The target is a plasmid stabilization protein from Gammaproteobacteria.

Target sequence: MTYSLSIHREAKKDIKKLHPHIRNRIITALEQISENPRLYGSILLSGYTDLYRYRVGHHRIIYRINDDELEILVLDAKPRGEAYKKY

Starting nanobody (VHH) sequence, numbered sequentially along the chain: EVQLLESGGGLVQPGGSLRLSCAASGFTFDYYTMSWVRQAPGKGPEWVSGIDVFLGTTYYARSVEGRFTISRDNSKNTLYLQMNSLRAEDTAVYYCAKVPGLSVEGGPGTKYHRGQGTLVTVSS

Computed backbone of the complex, before any changes:
């Protein structure tokens, strides 16, 4: 079952700034997440029921799963350690 | 609720031009990849063109490349399709589509949110 992906403006900014190699790897990871939002390597953030992280190289993707609507909102894609304090 | 309203269709002679518009509401327009899909009488849906969510990179079916131009205005929540050098085989109902994934075409069996469409007829 494939979820619909939406890309928050912050995540768009993060992804647009990346070198093509890492940007392509992140886009590939987002496609995999849409097919299986709880794939191996996806980690539920402590204190949340619906907010996940997924590592891609030295970056991580933060995203929210809405199972009722089959929607995934990609919140950001920052270097690890940078955006963690938001969550 | 997702709403997509296509307009700008009509009757035009071969070689002519039309500009289609799609007014979007009920969702955050600039968070999504968008596409145009058409359906000719008696045929299944055919993907025409798409514009990705990241860089606004545009993609075209081979049958329309060089003749059609997709664009979007995120400040107006509007998707456009400029159609030039129209041919009889371009006759179809054209639909604006909110793409559920990142690929402009979507996969087989993908459920698109699309409007009611706008008819383009290319005839002498």
């Amino acid at each position: 079952m494939t979820y619909s992906l939406s890309i928050h403006r912050e995540a768009k900014k993060d992804i647009k700034k990346l070198h093509p190699h890492i940007r392509n790897r992140i886009i590939t990871a987002l496609e995999q997440i849409s097919e299986n939002p709880r794939l191996y390597g996806s980690i539920l953030l402590s204190g949340y029921t619906d907010l996940y992280r997924y590592r891609v190289g030295h970056h991580r993707i933060i995203y929210r799963i809405n199972d009722d609507e089959l929607e995934i909102l990609v919140l950001d894609a920052k270097p690890r350690g940078e955006a963690y304090k938001k969550y | 609720e997702v709403q997509l309203l296509e307009s700008g269709g009509g009757l035009v002679q071969p070689g002519g031009s039309l500009r289609l518009s799609c007014a979007a509401s009920g969702f955050t327009f600039d968070y999504y990849t968008m596409s145009w899909v058409r359906q000719a009488p008696g045929k299944g849906p055919e993907w025409v063109s798409g514009i990705d969510v990241f860089l606004g990179t545009t993609y075209y079916a081979r049958s329309v490349e060089g003749r059609f131009t997709i664009s979007r205005d995120n400040s107006k929540n509007t998707l456009y399709l400029q159609m030039n050098s129209l041919r009889a085989e371009d006759t179809a109902v054209y639909y604006c589509a909110k793409v559920p994934g990142l690929s402009v075409e979507g996969g087989p069996g993908t459920k698109y949110h699309r409007g009611q469409g706008t008819l383009v007829t290319v005839s002498s």

All structures and binding changes are computational predictions, unconfirmed by measurement.

The first variant, Y31Q/K98R, would seem to leave predicted affinity about where it was. In CDR1, Gln31 keeps the tyrosine's backbone hydrogen bond to target Ile7 and its packing along Ser6, Ile7 and His8, but loses target Arg9 and Leu73. Binder position 98 makes only marginal contact with either side chain. Elsewhere, two hydrogen bonds disappear and binder Leu102 reaches target Ile27. The starting design is retained.

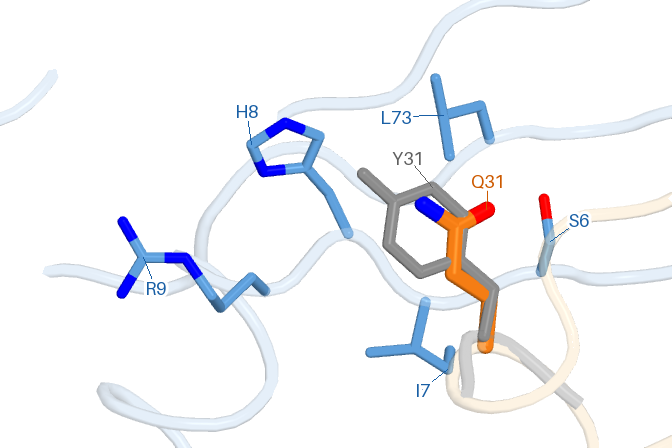
Y31Q with target Ser6, Ile7, His8, Arg9 and Leu73, showing the old side chain in gray, the new one in orange and target residues in blue. Here and below, any dashes link polar atoms that lie close in one sampled model; only those that persist from model to model count as bonds in the text.

The Y32H/P100H substitutions greatly enhance predicted affinity. Binder His32 trades the tyrosine's hydrogen bond to target Glu71 for bonds to Ser6 and the Leu5 backbone, both on a target strand. In CDR3, His100 keeps the proline's packing against target Ser4 and backbone pairing with Leu5, but loses the bond to Ser4. Binder Leu102 gains target Ile27, and the backbone of binder Ser103 bonds to target Glu31. Better hydrogen bonding along the strand may explain the gain, although neither substitution is isolated. Both are carried forward.

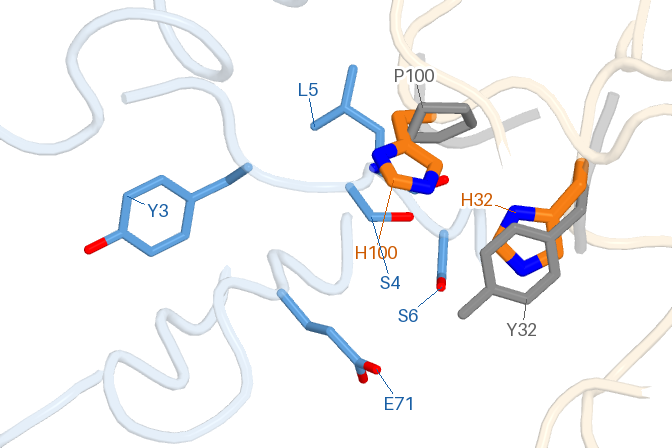
Y32H/P100H with target Tyr3, Ser4, Leu5, Ser6 and Glu71.

For K98G/G101M, the prediction is much weaker binding than the best design so far. Binder Lys98 only grazes target Ser4, as Gly101 does target Leu5 and Glu31, yet the variant cannot be placed reliably. Such slight contacts do not explain the loss, though adding one glycine and removing another could reshape CDR3. Neither substitution is kept.

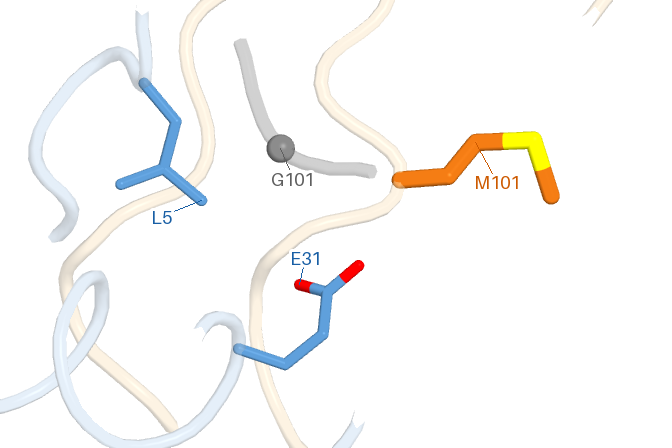
G101M laid onto the earlier design's pose, with target Leu5 and Glu31.

It would seem that Y31N/G101K leaves predicted affinity far lower. Binder Tyr31 normally lies across target Ser6 through Arg9 and Leu73, whereas the variant has no dependable binding mode. Loss of the aromatic ring, a long side chain in place of binder Gly101, or both could be responsible. The pair is dropped.

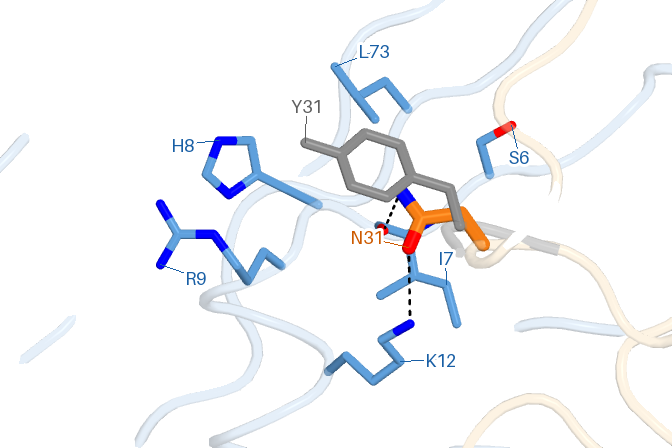
Y31N with target Ser6, Ile7, His8, Arg9, Lys12 and Leu73.

The F54E substitution sharply reduces predicted affinity. In CDR2, Phe54 rests against target Ile7, Ile15 and Ile27, and with glutamate the modelled complex becomes uncertain. This nonpolar patch probably cannot compensate for stripping water from a carboxylate, despite the target lysines nearby. Glutamate is not adopted.

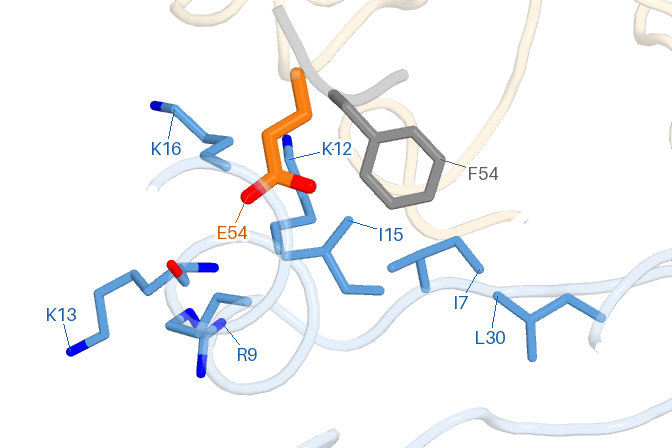
F54E laid onto the earlier design's pose, with target Ile7, Arg9, Lys12, Lys13, Ile15, Lys16 and Leu30.

For H32F, the prediction is weaker binding. Binder Phe32 packs against target Leu5 and Ser6 but cannot make the histidine's hydrogen bonds to them, and binder Ser103 loses its bond to target Glu31. This single substitution suggests that the polar ring atoms of His32 supply something that aromatic packing alone does not. Histidine stays.

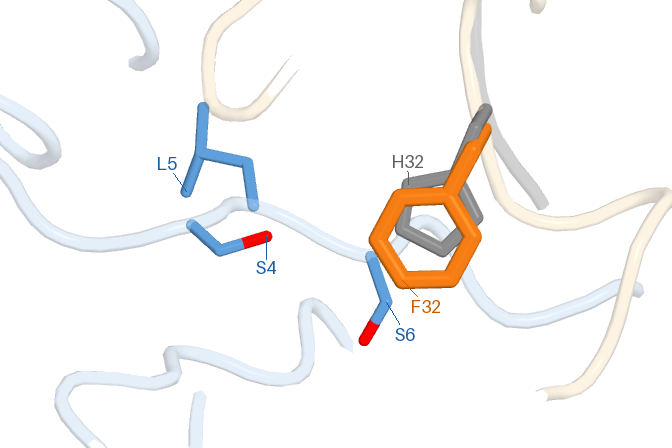
H32F with target Ser4, Leu5 and Ser6.

F54I would seem to leave computed affinity far higher. Binder Ile54 keeps target Ile15 and gains Lys16, while giving up Ile7 and Ile27 in this model. Its neighbor Leu55 now reaches target Arg23, whereas binder Tyr31 and Leu102 lose packing against target Arg9 and Glu31, respectively. A smaller, branched hydrophobic side chain may let CDR2 settle better against the target's helical surface. This variant becomes the best design so far.

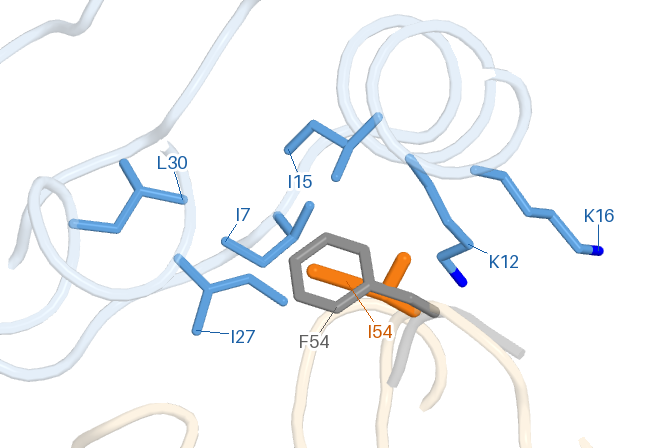
F54I with target Ile7, Lys12, Ile15, Lys16, Ile27 and Leu30.

The I54D/S103N substitutions greatly reduce predicted affinity. Beforehand, binder Ile54 contacts target Ile15 and Lys16, and binder Ser103 bonds through its backbone to target Glu31; afterward, no reliable arrangement emerges. A carboxylate beside the nonpolar patch is a plausible cause, as with F54E, but S103N may contribute. Both are discarded.

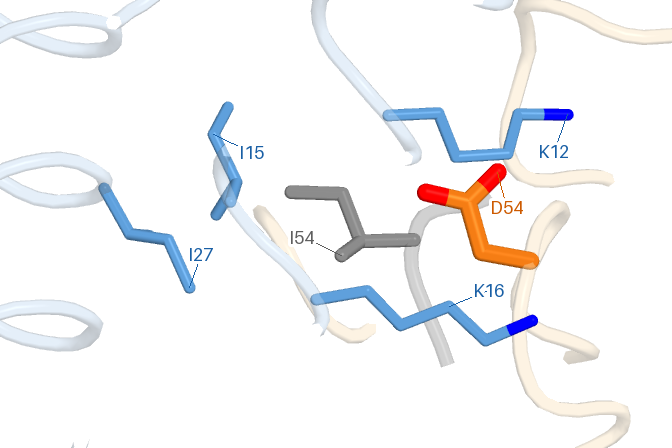
I54D laid onto the earlier design's pose, with target Lys12, Ile15, Lys16 and Ile27.

For Y31S/H100Q, the expected result is weaker binding. Binder Ser31 adds a hydrogen bond to the target Ile7 backbone but no longer covers His8 or Leu73. Binder Gln100 extends to target Thr2 and Tyr3, bonding to the Thr2 backbone. Meanwhile, binder His32 loses its bond to target Ser6, and Ile54 loses target Lys16. The added polar contacts apparently do not repay these losses, and the variant is set aside.

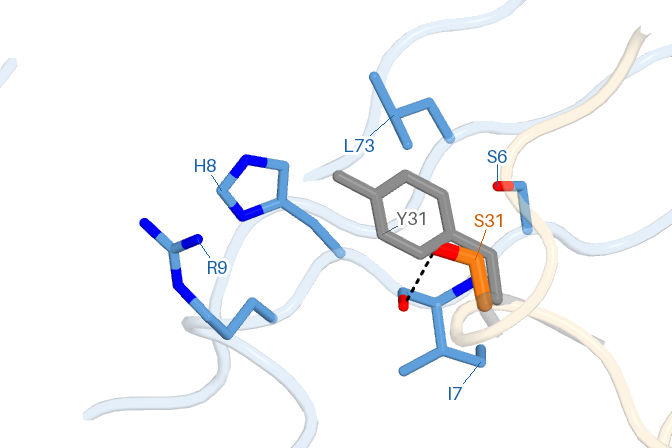
Y31S with target Ser6, Ile7, His8, Arg9 and Leu73.

It would seem that V53Y leaves modelled affinity much lower. Binder Val53 sits against target Ile7, and the tyrosine variant finds no convincing placement. The space beside the strand is probably too tight for a large ring, so valine remains.

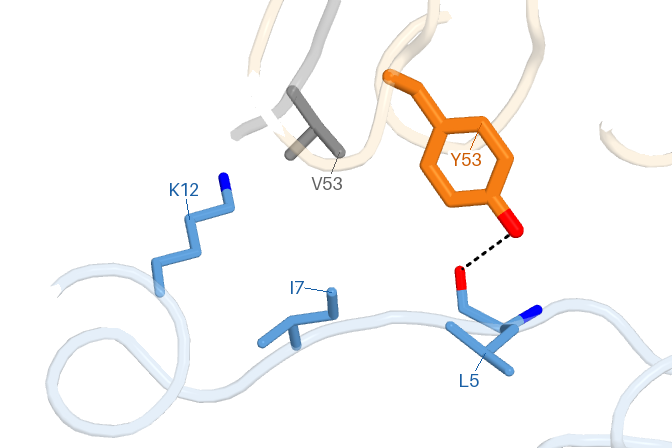
V53Y with target Leu5, Ile7 and Lys12.

The L55G substitution strongly reduces predicted affinity. Binder Leu55 lies against target Lys16 and Arg23, whose long side chains offer nonpolar surface despite their charged tips. Glycine only brushes Lys16. The missing packing likely explains the loss, perhaps along with a more flexible CDR2. Leucine is retained.

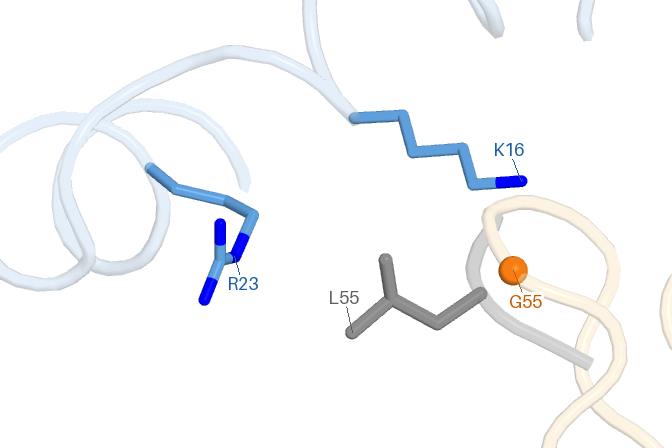
L55G with target Lys16 and Arg23.

For G101K/L102Q, the prediction is far weaker binding. Binder Leu102 fits against target Leu5, Ile7, Ile27 and Leu30, a hydrophobic cluster spanning strand and helix. Glutamine loses all of this packing and keeps only the backbone bond to target Glu31. Binder Lys101 gains contact with that glutamate, while Ile54 loses target Lys16. Uncovering the cluster is a likely cause, though the two effects cannot be separated. Neither substitution is kept.

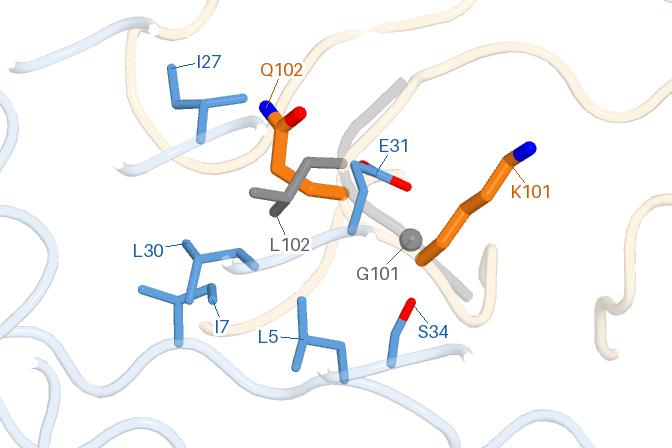
G101K/L102Q with target Leu5, Ile7, Ile27, Leu30, Glu31 and Ser34.

The K98R/K111S substitutions are roughly neutral with respect to predicted affinity. In the best design so far, binder Lys98 hydrogen bonds to target Ser4, and arginine does the same. Binder Lys111 only skims target Thr2, so little seems to be lost when serine makes no lasting contact. The pair is not carried forward.

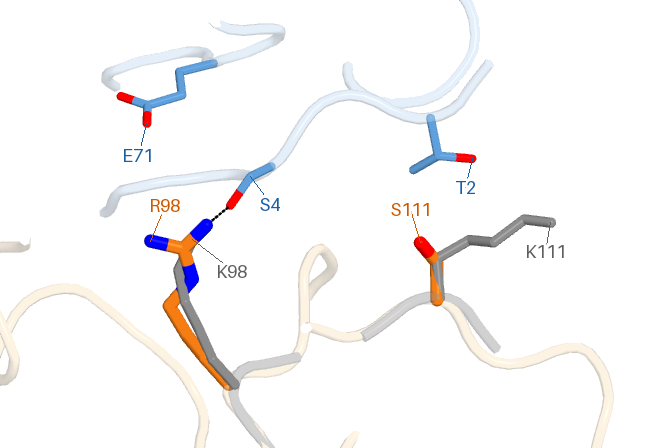
K98R/K111S with target Thr2, Ser4 and Glu71.

For V53I/G101Q, the computed result is weaker binding. Binder Ile53 contacts target Lys12 in place of the valine's Ile7, and binder Gln101 reaches target Thr2. The shift away from Ile7 fits the limited room suggested by V53Y, but replacing the CDR3 glycine could also carry a cost. Val53 and Gly101 both stay.

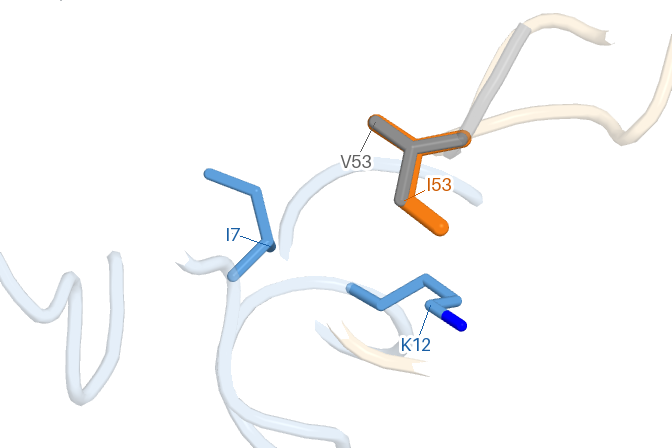
V53I with target Ile7 and Lys12.

D52E/V104P would seem to leave predicted affinity higher. Neither binder position makes a steady target contact before or after, so the contacts do not explain the gain. Proline might stiffen CDR3 near Leu102, or glutamate might adjust CDR2, but both ideas are conjecture. The two substitutions are carried forward.

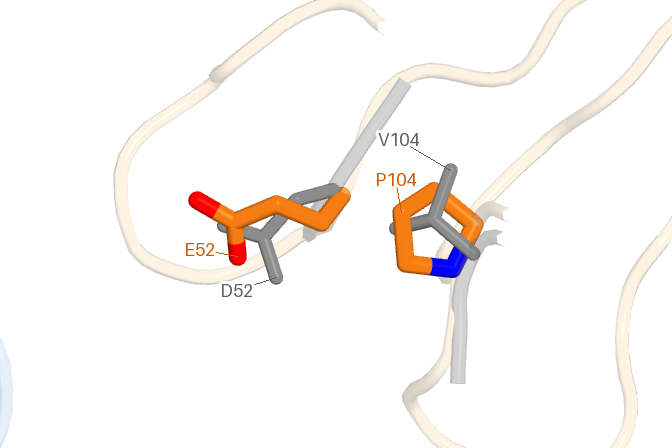
D52E/V104P, with no target residue close enough to be drawn.

The Y31E/H32Y substitutions reduce predicted affinity. Binder Glu31 preserves the backbone pairing with target Ile7 but loses Leu73. Binder Tyr32 bonds to target Glu71 in place of the histidine's bonds to Leu5 and Ser6. The result agrees with H32F, although losing the Tyr31 ring may also matter. Neither substitution is adopted.

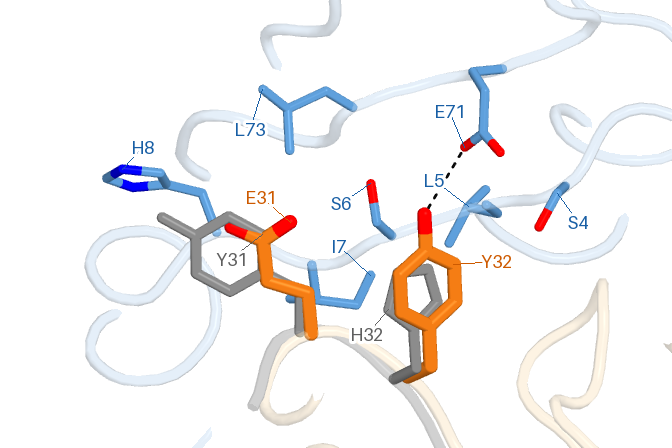
Y31E/H32Y with target Ser4, Leu5, Ser6, Ile7, His8, Glu71 and Leu73.

The best design overall carries Y32H/D52E/F54I/P100H/V104P. Its interface is modelled with confidence, and it is predicted to bind far better than the starting design.

Final sequence: EVQLLESGGGLVQPGGSLRLSCAASGFTFDYHTMSWVRQAPGKGPEWVSGIEVILGTTYYARSVEGRFTISRDNSKNTLYLQMNSLRAEDTAVYYCAKVHGLSPEGGPGTKYHRGQGTLVTVSS

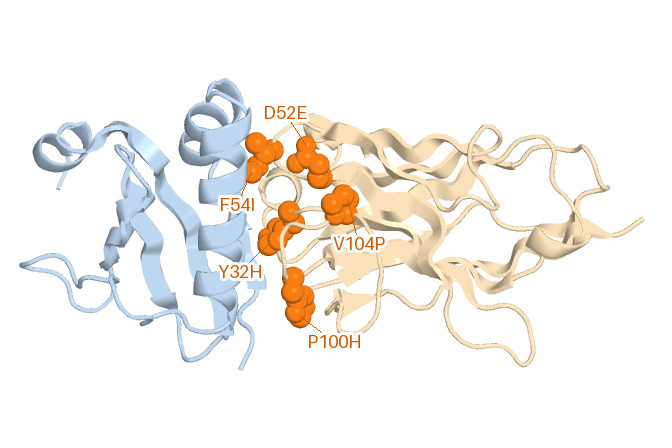
The whole final complex, with the target in pale blue, the binder in pale orange and side chains that differ from the start as orange spheres.

The predictions favor a binder that hydrogen bonds along the target strand from Ser4 to Ile7 and covers the hydrophobic surface beside it. Binder Tyr31 and His100 pair their backbones with target Ile7 and Leu5, respectively, while a polar histidine ring at binder position 32 bonds to target Leu5 and Ser6. Tyrosine gives broad packing at position 31, although glutamine appears tolerated alongside K98R, and either lysine or arginine serves at 98. Aliphatic side chains supply much of the remaining interface: binder Leu102 against target Leu5, Ile7, Ile27 and Leu30; binder Ile54 against target Ile15, Lys16 and, in the final model, Ile27; and binder Leu55 against target Lys16 and Arg23.

In the binder, the predictions argue against an acidic residue at 54, a large ring at 53, removal of the side chain at 55 and a purely nonpolar ring at 32. With less certainty, because the substitutions come only in pairs, they also favor keeping position 102 hydrophobic, leaving Gly101 unchanged and including Glu52 together with Pro104.